Biochemist: A tyrosine on a helix near the end of our target, a VOC domain-containing protein from Actinomycetes, stands out at this site. We start from a 78-residue minibinder.

Target: MTTSAMPPDVSGFGRVTQIAWVTDDLDATEAMLSAVFGVKKWTRIPDVHFGPETCTYRGAPADFTATIALSYLDDMQLELILPVSGTSIYTEFLERNSAGLHHVCVEPPDLDVALDHATSQGMEVVQDGVMPGGMRFAYLSAPAAALPYMELVFVPPEIRAFYDYIKNEQA

Starting binder: QDEREERRELIQEKFQKLLKAAREAKEEGKGGEDAEKKRELYEEYIEKYFYELRKQFKDKEDQRQLDFFKQLLLALFR

Folding the sequences together gives this model.
């Protein structure tokens, strides 16, 4: 690695670090992706709350819960999202599909700069927030360009350590 | 302002310490009955630890952070 901070990849967003699905049957989706990718373990975080104090859904305070399942294929995080309650872009997705690939995620070196750039290019922030402990996320949509949702995140060191634990369990 | 940052740093330090201990406990417990008993003891320890730690914080944001970090740690053992 370098002795100084490196700029992100050529996109200014960094590399894709996560691929994520939204599902209405977490057991089935876990089983299929485990069989396909050969991953050994999924870590489920049940009933994660995205509350109105710090999270937004389409311009309004958010109030939804989802179970999040995480695993890794090498350095690529695999995320499964099972909506539990409340309205979100995840429930919108399931109203149009039964299950499927929902978004890719990048970790830009400066989240605000990346968001300004993405919106200047015509993408729209449709869901965003701050989780307890300082993890920030924002979902961008560009339906006229036929792109999937893109999630931009900032991962604080404690959440990184949690993710590294999960990744290392695949080894 | 500075006091809030210090409290947040304390919570972060405790989380990292417990995460490291969780990894070590799982590695020592591989292999049958001892692994399951050790997992149960660690889960009980996490519950007791966060119960006592939560009493030290009256700010709702600090409490939400503790609750979320506890949720993450417990998820590693389920």
């Amino acid at each position: 690695m370098t002795t100084s901070a490196m700029p992100p990849d050529v996109s200014g967003f960094g590399r894709v670090t996560q691929i994520a699905w939204v599902t209405d049957d977490l057991d089935a989706t876990e089983a299929m992706l485990s069989a396909v990718f050969g991953v050994k373990k999924w870590t489920r975080i049940p009933d994660v709350h995205f509350g109105p104090e710090t999270c937004t859904y389409r311009g309004a305070p958010a109030d939804f819960t989802a179970t999040i399942a995480l695993s890794y294929l090498d350095d690529m995080q695999l995320e499964l999202i099972l909506p539990v309650s409340g309205t979100s872009i995840y429930t919108e997705f399931l109203e149009r599909n039964s299950a499927g690939l929902h978004h890719v995620c990048v970790e830009p070196p400066d989240l605000d700069v990346a968001l300004d750039h993405a919106t200047s290019q015509g993408m729209e922030v449709v869901q965003d927030g701050v989780m307890p402990g300082g993890m920030r996320f924002a979902y961008l949509s560009a339906p006229a360009a036929a792109l999937p949702y893109m999630e931009l995140v900032f991962v604080p060191p404690e959440i990184r350590a949690f993710y590294d634990y999960i990744k290392n369990e695949q080894a | 302002q500075d006091e809030r940052e210090e409290r947040r740093e304390l919570i972060q330090e405790k989380f990292q310490k417990l995460l490291k201990a969780a990894r070590e406990a799982k590695e020592e417990g591989k292999g049958g009955e001892d692994a399951e008993k050790k997992r149960e003891l660690y889960e009980e320890y996490i519950e007791k630890y966060f119960y006592e730690l939560r009493k030290q914080f009256k700010d709702k944001e600090d409490q939400r952070q503790l609750d979320f970090f506890k949720q993450l740690l417990l998820a590693l053992f389920r």

Structural biologist: That is Y165. The binder's first helix lies against it and target E158, while its third helix covers target I45, P132 and F162. Every structure and outcome here is computed, with nothing measured in a lab.

Biochemist: Do the binder mutations F to L at position 15 and R to A at position 78 bring about stronger binding?

Structural biologist: No, predicted binding weakens sharply, and the binder cannot be placed reliably. F15 rests on target E158 while R78 only grazes the target, so I suspect the lost ring, though neither mutation is isolated.

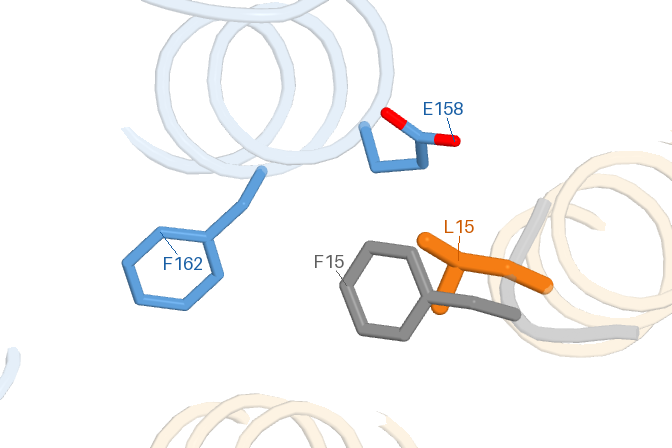
F to L at position 15 near target E158 and F162, with the old side chain gray, the new orange and target residues blue. Dashes in these pictures mark polar contacts in a single prediction; a bond that most other predictions lack is treated as absent in the text.

Biochemist: Is binding better after R to M at position 23 and F to S at position 68?

Structural biologist: It's predicted to be far worse, with no dependable pose. R23 lies against target Y165, and F68 covers target M131 and P132, a nonpolar patch probably too broad for serine.

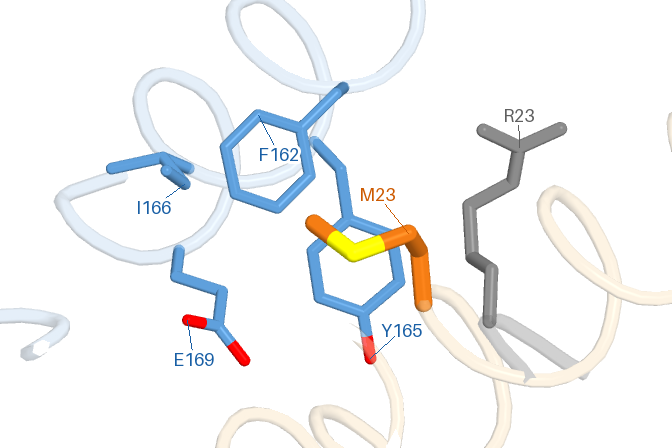
R to M at position 23, overlaid on the earlier pose, near target Y165 and E169.

Biochemist: How would L to Y at position 19 and R to E at position 23 change the interaction?

Structural biologist: They would weaken it, in the prediction. Both keep their contacts, and Y19 adds a hydrogen bond to the backbone of target A161, so the contacts don't explain the loss.

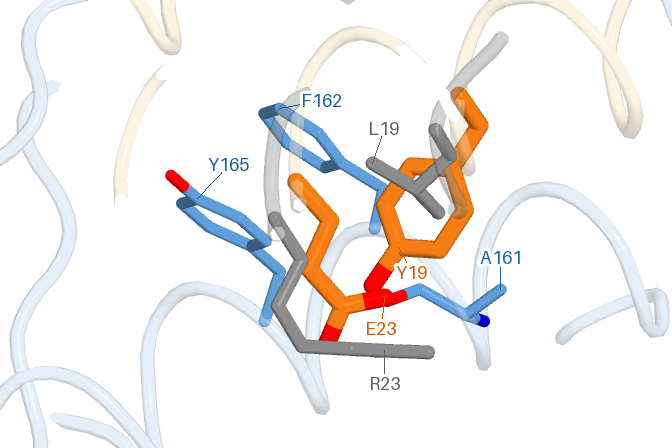
L to Y at position 19 and R to E at position 23, beside target A161 and Y165.

Biochemist: With K to S at position 26 and R to L at position 64, does the variant hold on as well?

Structural biologist: No, it is expected to hold less well. L64 still meets target P132, but serine loses lysine's salt bridge to target E169. That may outweigh removing a positive charge near target K41.

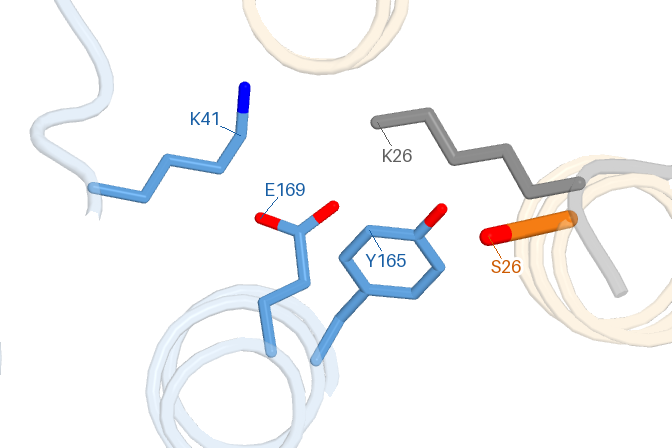
K to S at position 26, with target K41, Y165 and E169.

Biochemist: How does R to M at position 64 look for binding?

Structural biologist: Unremarkable, with predicted binding about the same. Methionine leans on target P132 as arginine does, so the charge seems dispensable. We keep the starting design.

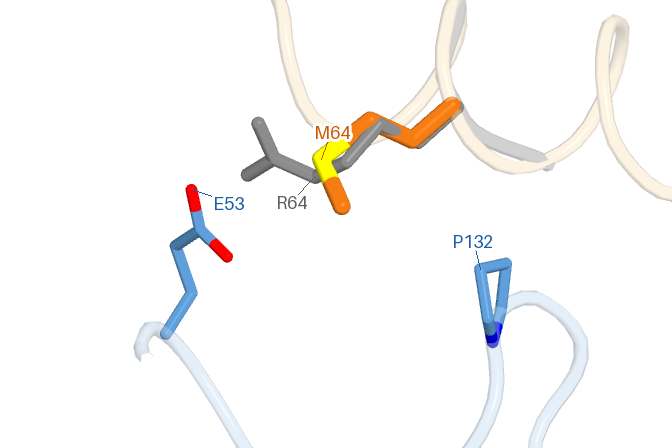
R to M at position 64, near target E53 and P132.

Biochemist: Do R to Q at position 64 and L to Y at position 72 strengthen binding?

Structural biologist: No, modelled binding falls steeply and the pose becomes uncertain. L72 sits between target I45 and F162, where a bulkier ring with a hydroxyl may not fit. Position 64's tolerance of methionine also points toward the tyrosine.

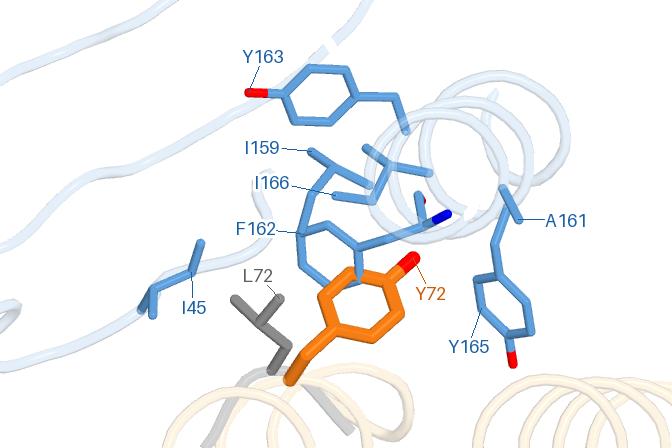
L to Y at position 72, overlaid on the earlier pose, near target I45 and F162.

Biochemist: Is binding better after A to I at position 22 and Q to K at position 71?

Structural biologist: Better, the prediction says, and this becomes the running best. Lysine keeps glutamine's contact with target I45 and hydrogen bond to the P46 backbone, and adds one to the D47 backbone. I22, like alanine, only brushes target Y165. The added bond may help, but the mutations come together.

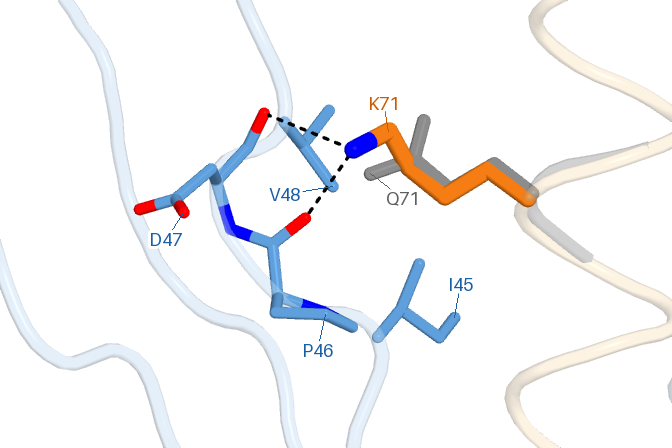
Q to K at position 71, beside target I45, P46 and D47.

Biochemist: How would L to W at position 19 change the interaction?

Structural biologist: It would weaken it greatly, by prediction, leaving no trustworthy pose. Leucine nestles against target A161 and Y165. Taken with the tyrosine variant, this suggests little room for large rings.

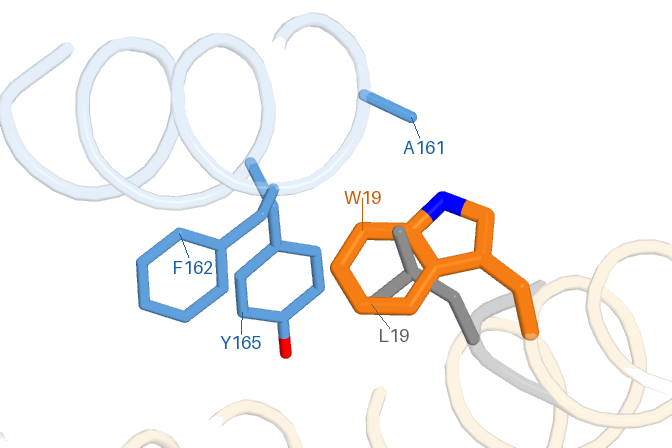
L to W at position 19, by target A161, F162 and Y165.

Biochemist: Does the variant with R to W at position 64 and L to M at position 76 hold on as well?

Structural biologist: No, its computed hold is weaker. W64 adds contact with target M131 and a hydrogen bond to the H49 backbone, and M76 stays on target F162 and Y165. But binder L19 leaves Y165, and Q65 and F69 leave target G133, perhaps cancelling the gains.

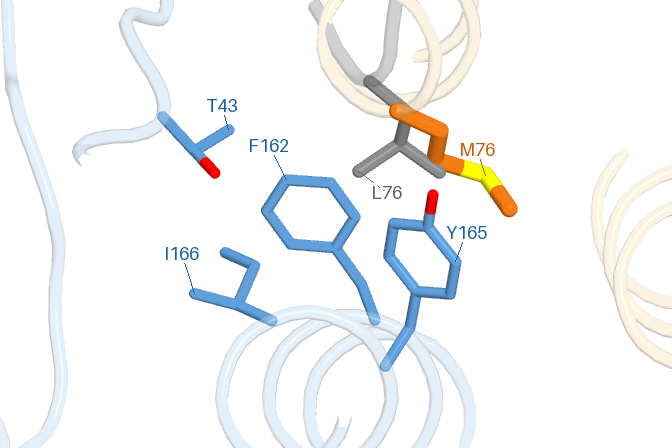
L to M at position 76, near target F162, Y165 and I166.

Biochemist: How does R to K at position 23 look?

Structural biologist: Predicted binding is essentially unchanged, so R23 stays. Either long, positive side chain can lie along target Y165.

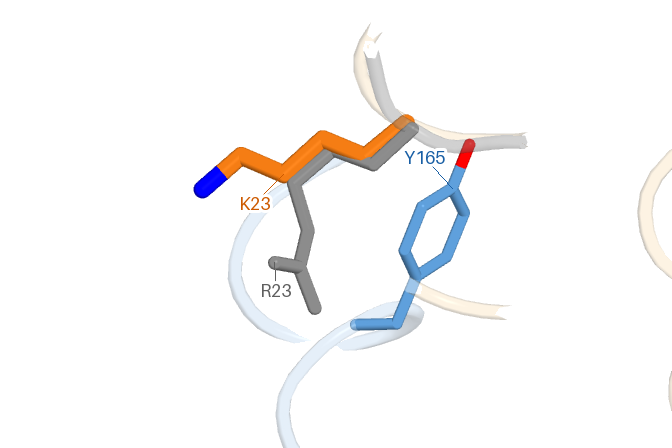
R to K at position 23, beside target Y165.

Biochemist: Do R to F at position 23 and L to M at position 72 beat the running best?

Structural biologist: No, binding is expected to weaken. F23 still meets target Y165. M72 keeps target F162 but trades I45 for I159, so branched leucine may bridge the strand and helix better.

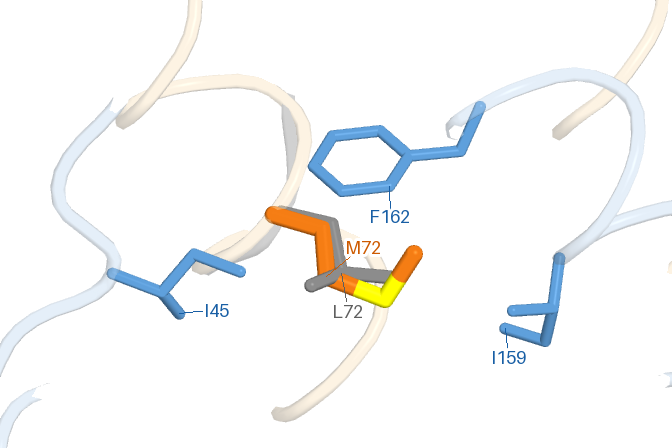
L to M at position 72, among target I45, I159 and F162.

Biochemist: Is binding better after F to W at position 15 and F to Y at position 68?

Structural biologist: It's much worse in the prediction. Y68 stays on target P132 and W15 gains a hydrogen bond to the backbone of target E158, but the binder shifts. Its L19 loses target Y165, and its Q12 loses a hydrogen bond to E158. Either ring could be responsible.

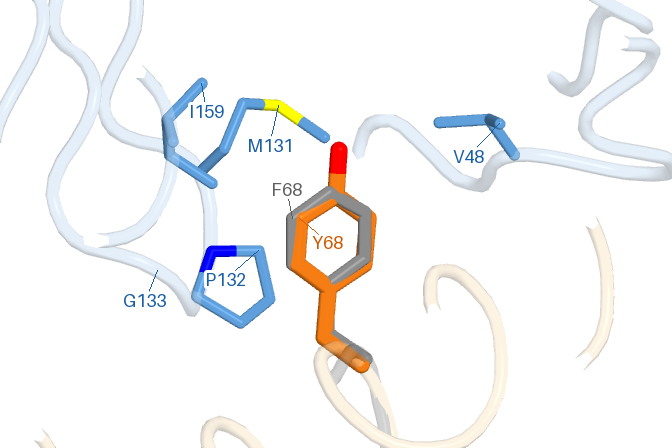
F to Y at position 68, near target M131 and P132.

Biochemist: How would F to L at position 77 change the interaction?

Structural biologist: It would strengthen it, as modelled, giving a new running best. Neither residue touches the target consistently, yet binder I22 now settles on target Y165, and L76 reaches target I166. The effect looks indirect, perhaps through how the binder's helices pack.

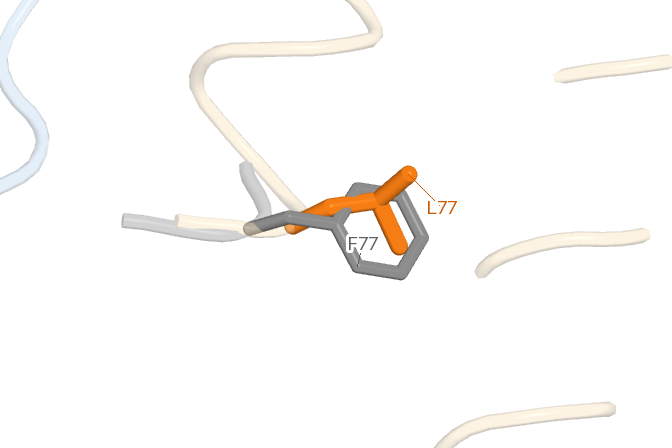
F to L at position 77, with no target residue close enough to draw.

Biochemist: With Q to D at position 65 and L to N at position 76, does the variant hold on as well?

Structural biologist: No, its predicted hold is far weaker. D65 loses target G133, N76 loses target I166, and binder L19 and I22 both leave Y165. Polar asparagine probably suits that greasy surface poorly, though aspartate may share the blame.

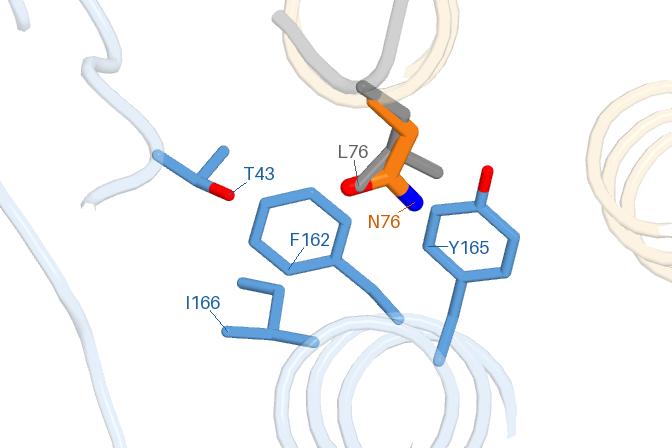
L to N at position 76, near target F162, Y165 and I166.

Biochemist: How do L to E at position 19 and F to G at position 69 look?

Structural biologist: Poor; computed binding deteriorates badly, with no settled pose. Glutamate brings charge to leucine's nonpolar spot on target A161 and Y165. Glycine removes the ring lying on target G133 and E158, and may loosen the helix.

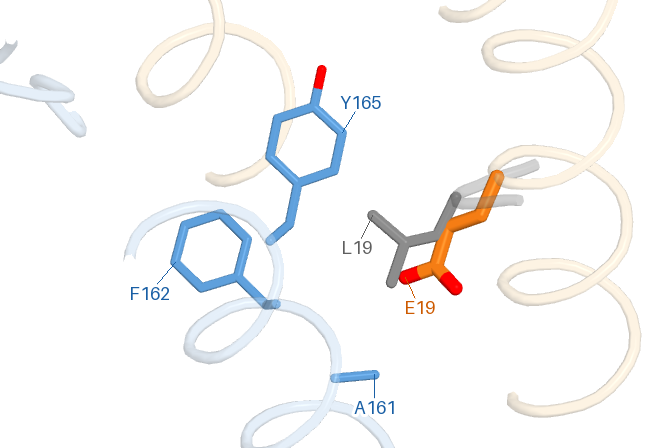
L to E at position 19, overlaid on the earlier pose, by target A161 and Y165.

Biochemist: Do Q to M at position 65 and F to W at position 68 bring stronger binding?

Structural biologist: Yes, stronger binding is predicted, and both join the running best. Where F68 meets only target P132, tryptophan also spans I45, V48 and M131. M65 keeps target G133 but leaves P132. The wider nonpolar coverage is a plausible cause, though it isn't isolated.

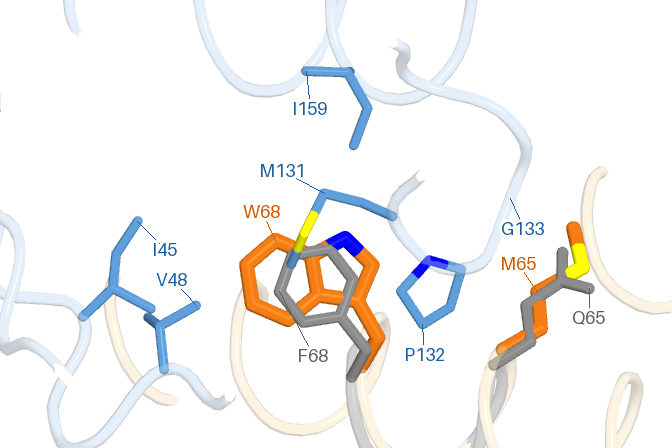
F to W at position 68 and Q to M at position 65, near target I45, V48, M131 and P132.

Biochemist: Is binding better after R to K at both positions 23 and 64?

Structural biologist: Not better; the prediction is about level, so both arginines stay. The lysines preserve the contacts with target Y165 and P132, and the salt bridge that position 64 now makes with target E53.

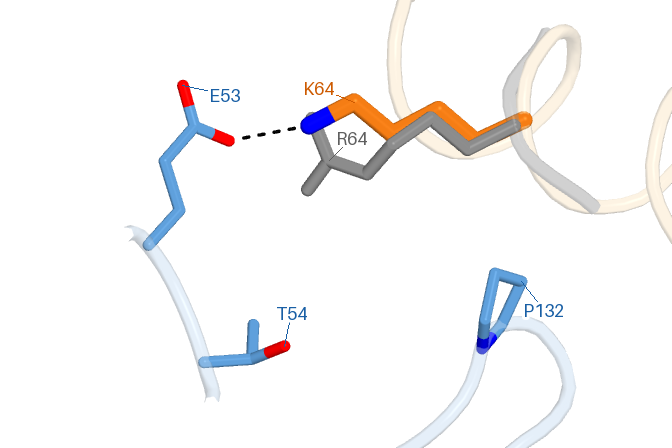
R to K at position 64, near target E53 and P132.

Biochemist: How would Q to G at position 12 and F to Y at position 69 change the interaction?

Structural biologist: They would strengthen it, by prediction, and both are kept. Glycine largely gives up glutamine's contact with target E158, Y69 rests on E158 as phenylalanine does, and binder Q16 now meets it too. The contacts don't clearly explain the gain.

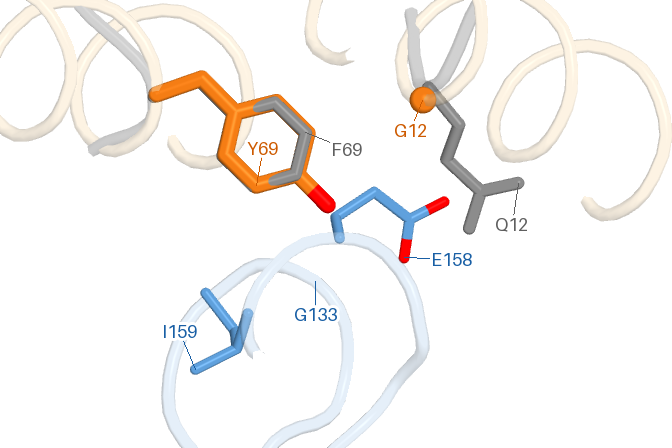
F to Y at position 69 and Q to G at position 12, near target G133 and E158.

Biochemist: Which design is best overall?

Structural biologist: That last variant, predicted to bind far better than the start, with a confidently modelled interface. It carries G12, I22, M65, W68, Y69, K71 and L77.

Final binder: QDEREERRELIGEKFQKLLKAIREAKEEGKGGEDAEKKRELYEEYIEKYFYELRKQFKDKEDQRMLDWYKKLLLALLR

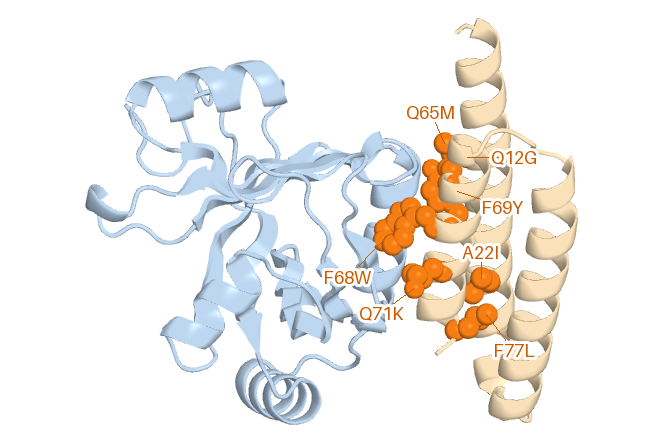
The final complex, with the target pale blue, the binder pale orange and side chains that differ from the start as orange spheres.

Biochemist: So what does this target want from a binder?

Structural biologist: The predictions favor nonpolar coverage of moderate size on the target's helix: binder L19 and I22 on Y165, L72 between I45 and F162, and L76 across F162, Y165 and I166. Larger rings belong elsewhere, with binder W68 over target I45, V48, M131 and P132, and F15 and Y69 against target E158. Lysines suit the edges, K26 pairing with target E169 and K71 bonding to the backbone of target P46 and D47. Positions 23 and 64 accept either lysine or arginine.

The clearest thing to avoid is tryptophan at 19. From paired mutations, the predictions also disfavor tyrosine or charge at 19, replacing F15 or L72, small residues at 68 or 69, and a polar one at 76. An added hydrogen bond is no guarantee, especially when L19 slips off the target's Y165.